Single and combined substitutions in a helical minibinder against a bacterial PatA-like N-terminal domain

The target was a bacterial protein annotated as containing a PatA-like N-terminal domain, and the sequence used may be one domain of it: MAHFADGYTLEDILLITSLQKKTGELTLEAEKGRGTLRFLNGNIVDSDAPSSTPLGDLLIQKGFLTREDVAASLAKQKNESINRRLGKIFVETGRVEPDCIQSMVREQIFAAIQDFSTWRNVYFSFHEKEIIPSDDIHVTLTDIIERMAQD
The binder was a 93-residue minibinder, and the first reference was this starting sequence: SRRRRRYRRFRRFLSLFRVLYLAFREERAAEDDDGDEPDVEEEEELLENLRDALDEFRAALDGADSRRALRRARRALRQAARYAGRLERFQRR

Predicted complex (target, then binder):
Amino acid sequence: MAHFADGYTLEDILLITSLQKKTGELTLEAEKGRGTLRFLNGNIVDSDAPSSTPLGDLLIQKGFLTREDVAASLAKQKNESINRRLGKIFVETGRVEPDCIQSMVREQIFAAIQDFSTWRNVYFSFHEKEIIPSDDIHVTLTDIIERMAQD
Amino acid sequence: SRRRRRYRRFRRFLSLFRVLYLAFREERAAEDDDGDEPDVEEEEELLENLRDALDEFRAALDGADSRRALRRARRALRQAARYAGRLERFQRR
């Protein structure tokens, strides 16, 4: 586990993580709450923020799944002996395409980073650990900069 | 003000991209090749285009006391991000 000194910005941390090709979990702690970004070889593959809408809820909002579909998928995930990404389970319902899941998870990551960029006095720490691979979900630092340059 | 916050953010992005550009250059210099292969020529073109986009970005920021200058800066930044993304994919393979 590594701590970053005071004065580092989120952008500094993202640059360092990207350049060093780090794999693990970045934790952000501030008054607004606690967040995480998960990295695989310097690319972001997952996020968790207090303002995040869960993937299942997003799928319901978009009309792809019913509340019953999401509940069944969550129960399936909980009963499985192998940890799998929830998005893969949703695709197995036959009602959601992998590309849709990829797009929504990417949007979750961008939204989390935008939220974190408004946080003040953030304590950053990084835990190197194995990260569940994602074949099609890789958000790069350049992706983030391009998105933040819009609006 | 909102314009001043955007200017400071863009200045920070310029600094980040300069570090990225230097990292891409260092990776290129560490490659063991002649420089005449088509792949190497494409990479050098991307590096040159990224540098040019960053020069345009810097130039636009130097005049960024207007909305027009900030729009120029945003366009140059987006262009730089596209070239950097292509370089990243190129060097990753």

The site on the target combined a nonpolar surface with a polar rim. Glu11, Leu15 and Leu19 lay in helical segments, as did the stretch from Leu141 to Gln150, which included Thr142, Ile145, Glu146, Met148 and Ala149. Around them were the loop residues Lys21, Asn41, Thr140 and Asp151, and the strand residue Asn43. The binder met this surface with its helices 1 and 3. In helix 1, Phe13 packed against Ile145 and Met148, Leu16 against Glu11 and Leu15, Phe17 against Ile145, Val19 against Leu15, and Leu20 against Leu15 and Leu141. In helix 3, Arg74 lay against Ala149, Leu77 against Ile145 and Ala149, Ala81 against Glu146, Ala84 against Thr142, and Glu88 against Thr140. All structures and all effects on binding described here are estimates from a structure prediction model, not measurements. Each design was compared with the reference, the best design up to that point.

The first design carried Leu20→Ala in helix 1. The predicted call was far worse, and the starting sequence remained the reference. Leu20 had packed against the target's Leu15 and Leu141, whereas the model found no dependable placement for the variant. Alanine is much smaller, so the likely cause was the loss of side chain volume between these two leucines.

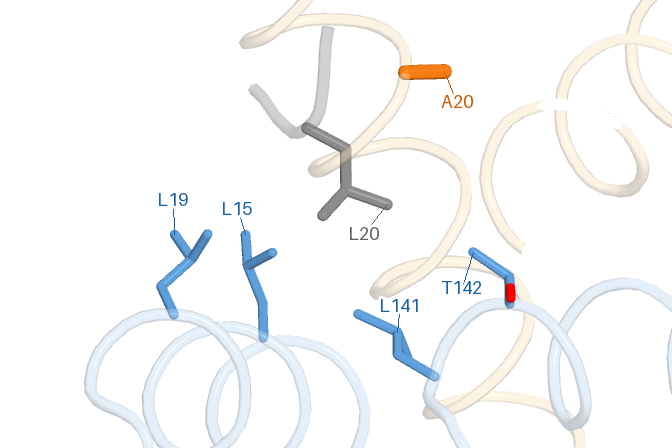
Leu20→Ala, with the old side chain in gray, the new one in orange and target residues Leu15, Leu19, Leu141 and Thr142 in blue; the variant is laid onto the earlier pose. Throughout, dashed lines are the polar contacts of just the one model drawn; the text follows the consensus of the predictions, so the two can differ.

The next design carried Ala81→Leu in helix 3. Versus the reference, it was predicted to be far weaker, and the reference did not change. Ala81 had sat against the target's Glu146, and with leucine there the predicted complex was no longer reliable. Leucine is larger and equally nonpolar, but the contacts alone do not explain so large a loss.

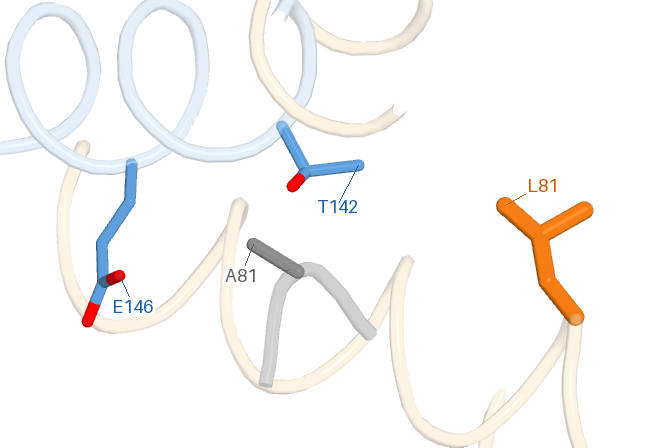
Ala81→Leu beside target residues Thr142 and Glu146, with the variant laid onto the earlier pose.

Three substitutions were then combined: Leu16→Asp and Val19→Thr in helix 1, and Arg92→Gly in helix 3. Relative to the reference, this design probably binds much worse, by prediction, and it was not carried forward. Leu16 had packed on the target's Glu11 and Leu15, Val19 had packed on Leu15, and Arg92 had made only slight contact with Asn43 and His138. No trustworthy pose was returned. An aspartate facing Glu11 would place two negative charges near each other, a plausible contributor, although the three changes cannot be separated.

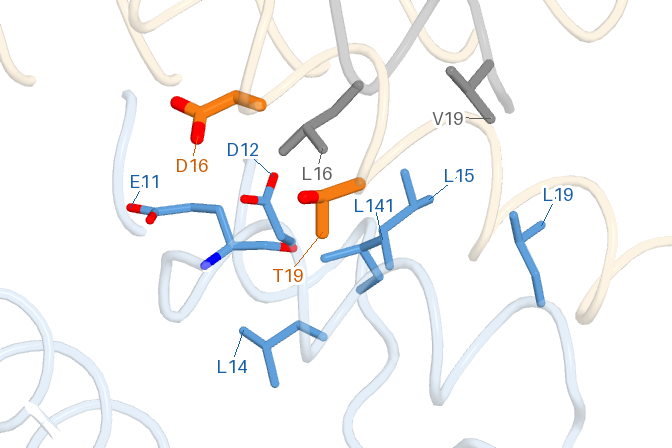
Leu16→Asp and Val19→Thr near target residues Glu11, Asp12, Leu14, Leu15, Leu19 and Leu141, with the variant laid onto the earlier pose.

Another triple design joined Phe17→Asp and Ala23→Arg in helix 1 with Arg82→Glu in helix 3. These changes likely make a far looser binder than the reference, according to the model, so the reference stood. Phe17 had packed on the target's Ile145, while Ala23 and Arg82 had only grazed Leu19 and Glu146, respectively. The variant's placement was too uncertain to interpret. Charge at position 17, against a nonpolar isoleucine, may have contributed, but the individual effects remain unresolved.

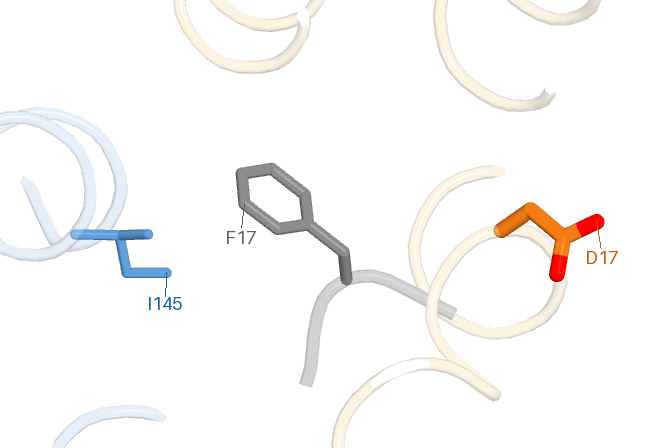
Phe17→Asp beside target residue Ile145, with the variant laid onto the earlier pose.

Leu77→Met, in helix 3, was tested alone. With this substitution, binding was predicted to weaken, plainly but less drastically than in the designs above, and the reference was retained. Leu77 had packed against the target's Ile145 and Ala149, and the model gave no firm position for the methionine version. Both side chains are nonpolar and similar in size, so the contacts do not explain the loss.

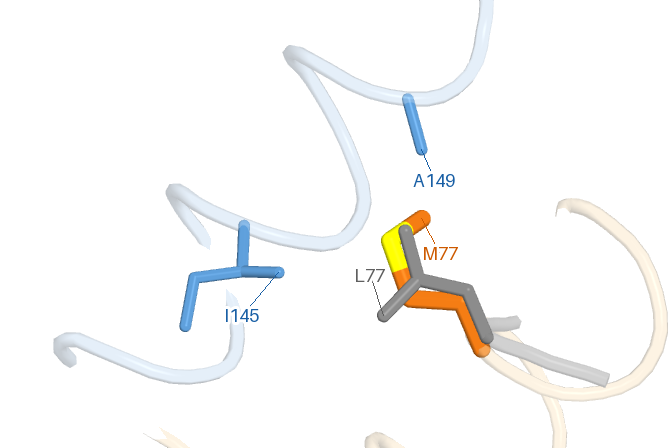
Leu77→Met beside target residues Ile145 and Ala149.

The following design combined Val19→Met in helix 1 with Leu77→Phe and Glu88→Phe in helix 3. Scoring suggested far poorer binding to the target, and the design was set aside. In the reference, Val19 packed on Leu15, Leu77 on Ile145 and Ala149, and Glu88 on Thr140. The predicted arrangement of the variant could not be relied on. Replacing the charged Glu88 with an aromatic side chain removed a polar partner for the threonine-containing rim, which may have mattered, but no single change can be held responsible.

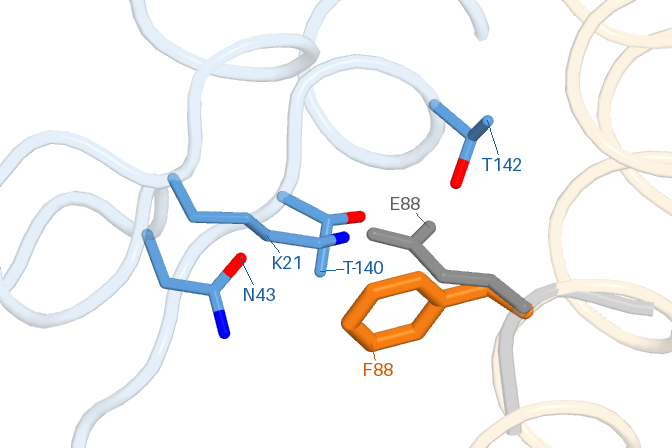
Glu88→Phe near target residues Lys21, Asn43, Thr140 and Thr142, with the variant laid onto the earlier pose.

Position 20 was revisited with Leu20→Met. The predicted call was no real difference, and the reference was left unchanged. Methionine kept the packing on the target's Leu141 but lost that on Leu15. Elsewhere, Phe10 gained contact with Ala149, and Leu16 with Ile145. Methionine is nonpolar and close to leucine in size, which probably accounts for the similar result.

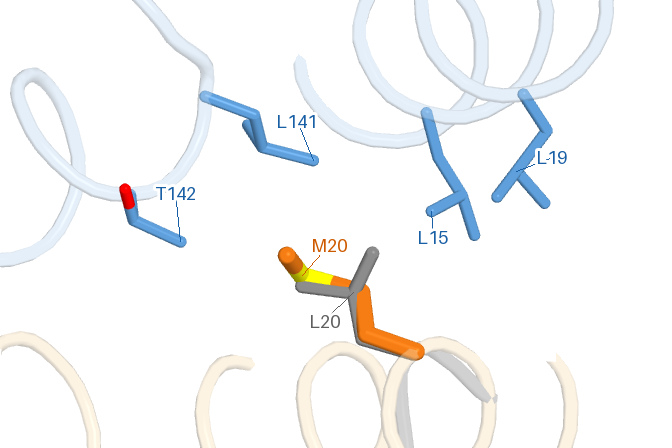
Leu20→Met near target residues Leu15, Leu19, Leu141 and Thr142.

Phe17→Leu, in helix 1, was the next single substitution. Versus the reference, it was predicted to be far stronger, and it became the new reference. The new leucine packed on the target's Ile145, as the phenylalanine had. Around it, Leu16 gained contact with Ile145 while Leu77 lost its own. A smaller, nonaromatic side chain may suit this place better, although the modest change in contacts does not account for the size of the gain.

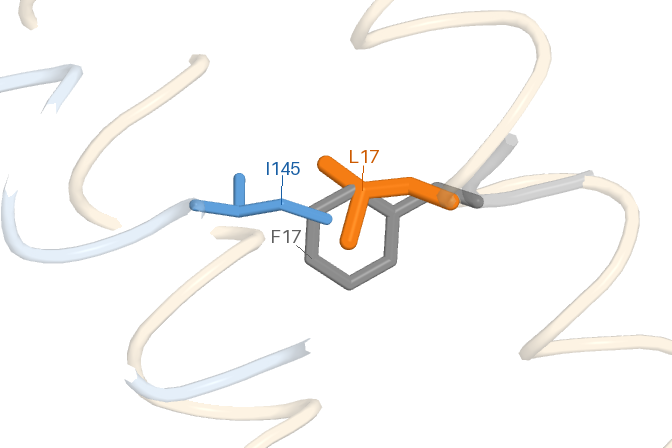
Phe17→Leu beside target residue Ile145.

On this background, Phe13→Val and Leu16→Met in helix 1 were combined with Ala81→Ile in helix 3. Relative to the reference, the design probably binds better, as modelled, and all three substitutions were carried forward. Val13 packed on the target's Met148 and Ala149 in place of Ile145 and Met148. Met16 kept Glu11, Leu15 and Ile145 and added Met148, while Ile81 remained against Glu146. Arg9 gained packing on Met148, Ala149 and Asp151, whereas Leu20 lost Leu15 and Ala84 lost Thr142. The longer, flexible methionine may have helped to cover more nonpolar surface, but the gain belongs to the set.

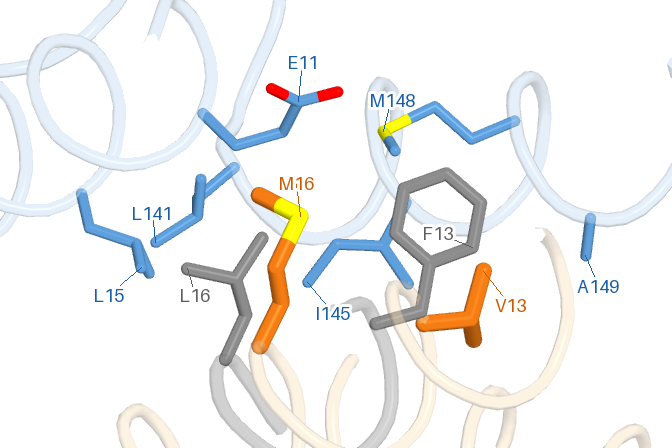
Leu16→Met and Phe13→Val near target residues Glu11, Leu15, Leu141, Ile145, Met148 and Ala149.

By this stage Leu20 made only light contact with the target's Leu19, Leu141, Thr142 and Ile145. Leu20→Gln was introduced there, and it likely makes a tighter binder than the reference, by the model's estimate. It was therefore carried forward. Gln20 packed on Leu141 and formed a hydrogen bond with Thr142. Glutamine is long enough to retain nonpolar contact and polar enough to pair with a threonine, a reasonable explanation for the gain.

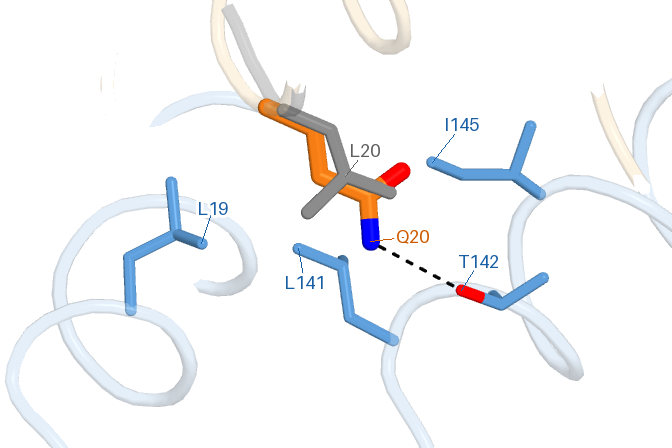
Leu20→Gln near target residues Leu19, Leu141, Thr142 and Ile145.

Ile81→Ala returned position 81 to its original residue, now within the improved background. With this substitution, binding was predicted to weaken sharply, and Ile81 was kept. Alanine still touched the target's Glu146. Arg12 gained a hydrogen bond to Thr9, Arg74 gained one to the backbone of Ala149, and Leu77 regained packing on Ala149. Arg9, however, lost its packing on Met148 and Ala149 and its hydrogen bond to the backbone of Ala149. That loss may be part of the reason.

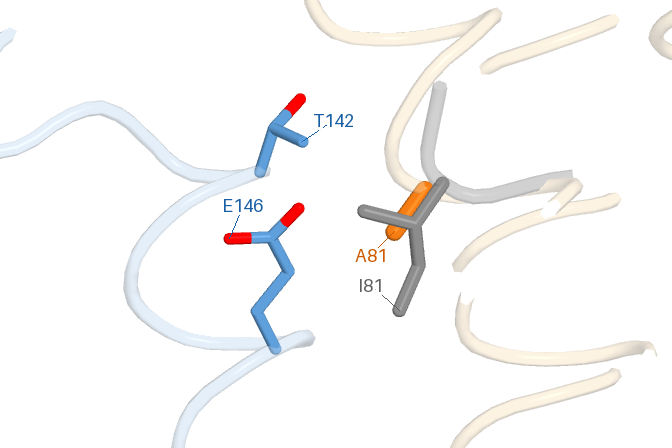
Ile81→Ala beside target residues Thr142 and Glu146.

Arg92→Gln was made near the end of helix 3. Scoring suggested essentially unchanged binding to the target, and the reference was retained. The arginine side chain had formed a hydrogen bond to the backbone of the target's Asn41, whereas the glutamine only brushed Asn43. The lost hydrogen bond therefore appeared to contribute little to predicted binding.

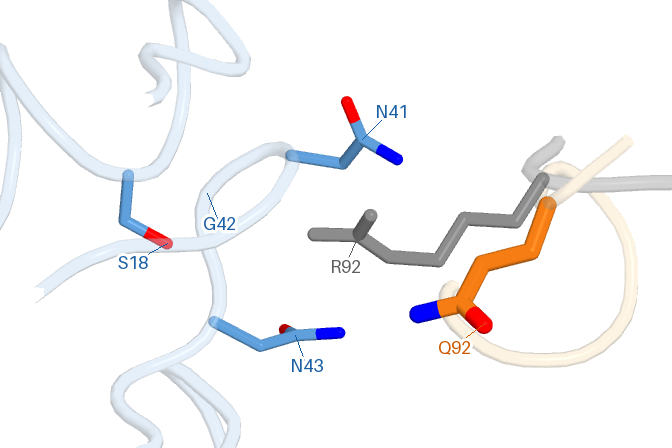
Arg92→Gln near target residues Ser18, Asn41, Gly42 and Asn43.

Arg9→Tyr tested the start of the helix 1 contact surface. The predicted call was far worse, and Arg9 was retained. This arginine had packed on the target's Met148, Ala149 and Asp151, with hydrogen bonds to the backbones of Ala149 and Asp151. No convincing pose emerged with tyrosine. Tyrosine lacks the positive charge that suits the neighborhood of Asp151, a likely part of the loss.

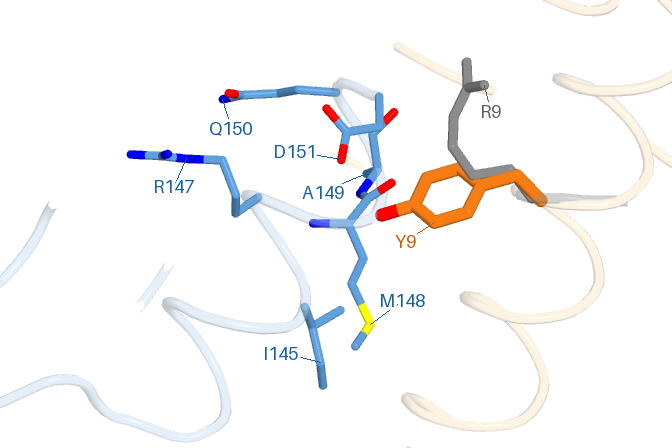
Arg9→Tyr near target residues Ile145, Arg147, Met148, Ala149, Gln150 and Asp151, with the variant laid onto the earlier pose.

Met16→Val and Gln20→Leu in helix 1 were then combined with Glu88→Pro in helix 3. Versus the reference, this design was predicted to be far weaker, and none of its changes was kept. Met16 had packed on the target's Glu11, Leu15, Ile145 and Met148, and Gln20 had been bonded to Thr142. Glu88 had packed on Thr140 and hydrogen-bonded to Thr140, Thr142 and the backbones of Leu141 and Thr142. The model could not place the variant with confidence. Proline commonly disrupts helices and has no polar side chain, so it may have contributed, but the three effects were not isolated.

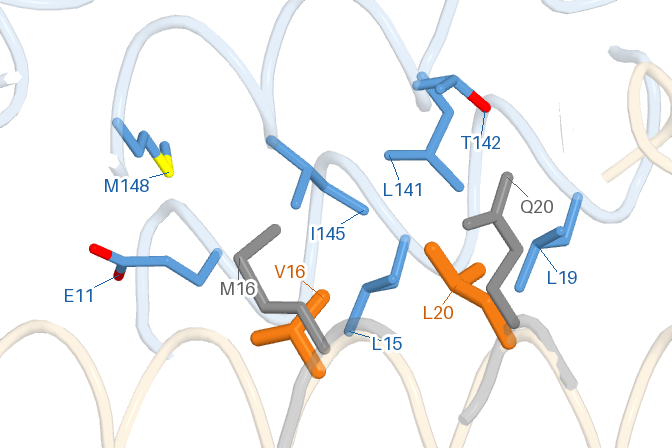
Met16→Val and Gln20→Leu near target residues Glu11, Leu15, Leu19, Leu141, Thr142, Ile145 and Met148, with the variant laid onto the earlier pose.

The last design combined Arg12→Lys and Val13→Ser in helix 1 with Glu88→Met in helix 3. Relative to the reference, it probably binds much worse, again by prediction, and the reference stood. The binder adopted a different pose. Arg12 had formed a salt bridge with the target's Glu11, but Lys12 held no lasting contact. Ser13 left Met148 and Ala149 for Glu11 and Asp12, with a hydrogen bond to Asp12, and Met88 packed on Leu19 and the target's Gln20 instead of bonding to the threonine rim. Exchanging nonpolar Val13 for a small polar serine may have weakened the hold on Met148, though the shared outcome cannot be divided.

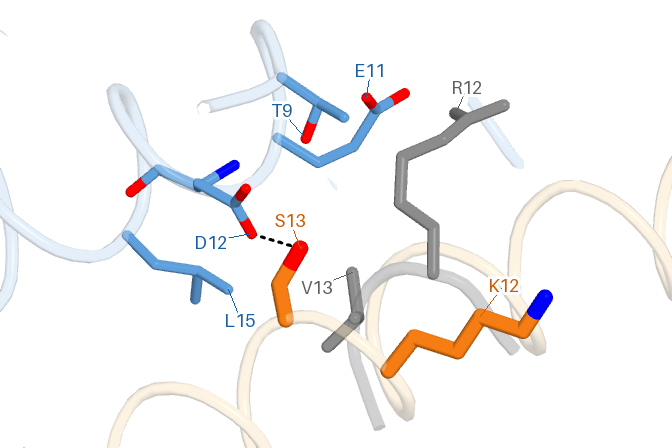
Val13→Ser and Arg12→Lys near target residues Thr9, Glu11, Asp12 and Leu15, with the old binder laid onto the new pose.

The best design overall was the reference that carried Phe13→Val, Leu16→Met, Phe17→Leu, Leu20→Gln and Ala81→Ile, predicted to bind far better than the starting sequence: SRRRRRYRRFRRVLSMLRVQYLAFREERAAEDDDGDEPDVEEEEELLENLRDALDEFRAALDGADSRRALRRARRALRQAIRYAGRLERFQRR

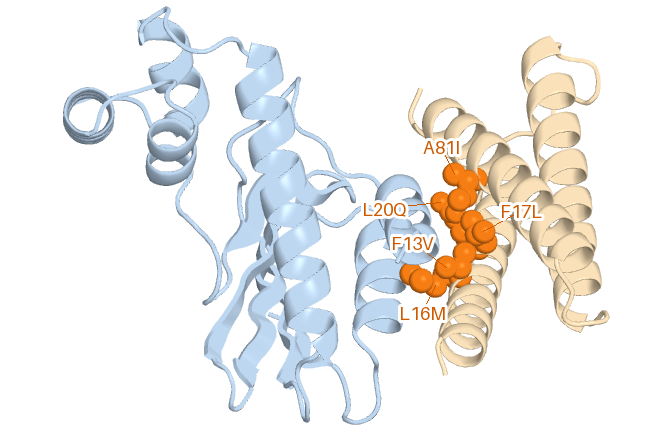
The whole final complex, with the target in pale blue, the binder in pale orange and the side chains that differ from the start as orange spheres.

Taken together, the predictions favor a binder whose helix 1 covers the nonpolar surface formed by the target's Leu15, Leu141, Ile145 and Met148. Position 17 favored leucine over phenylalanine, the clearest single gain. Valine at 13 and methionine at 16 belonged to an improved set, but their separate contributions are unknown. Position 20 needed a side chain of some length: alanine was poor, methionine matched leucine, and glutamine improved on leucine once the background had changed, apparently by pairing with Thr142. Position 81 favored isoleucine over alanine in the later background, yet leucine did badly in the starting one, so added bulk is not a general rule there.

At the polar edges, the predictions favor keeping Arg9 near Ala149 and Asp151. Arg12 opposite Glu11 and Glu88 beside Thr140 and Thr142 also merit retention, although both were replaced only within combinations. Arg92 appeared tolerant of glutamine. Acidic residues at positions 16 and 17, and phenylalanine, proline or methionine at 88, occurred only in combined designs that were predicted to fare badly; they are best avoided, without being blamed individually.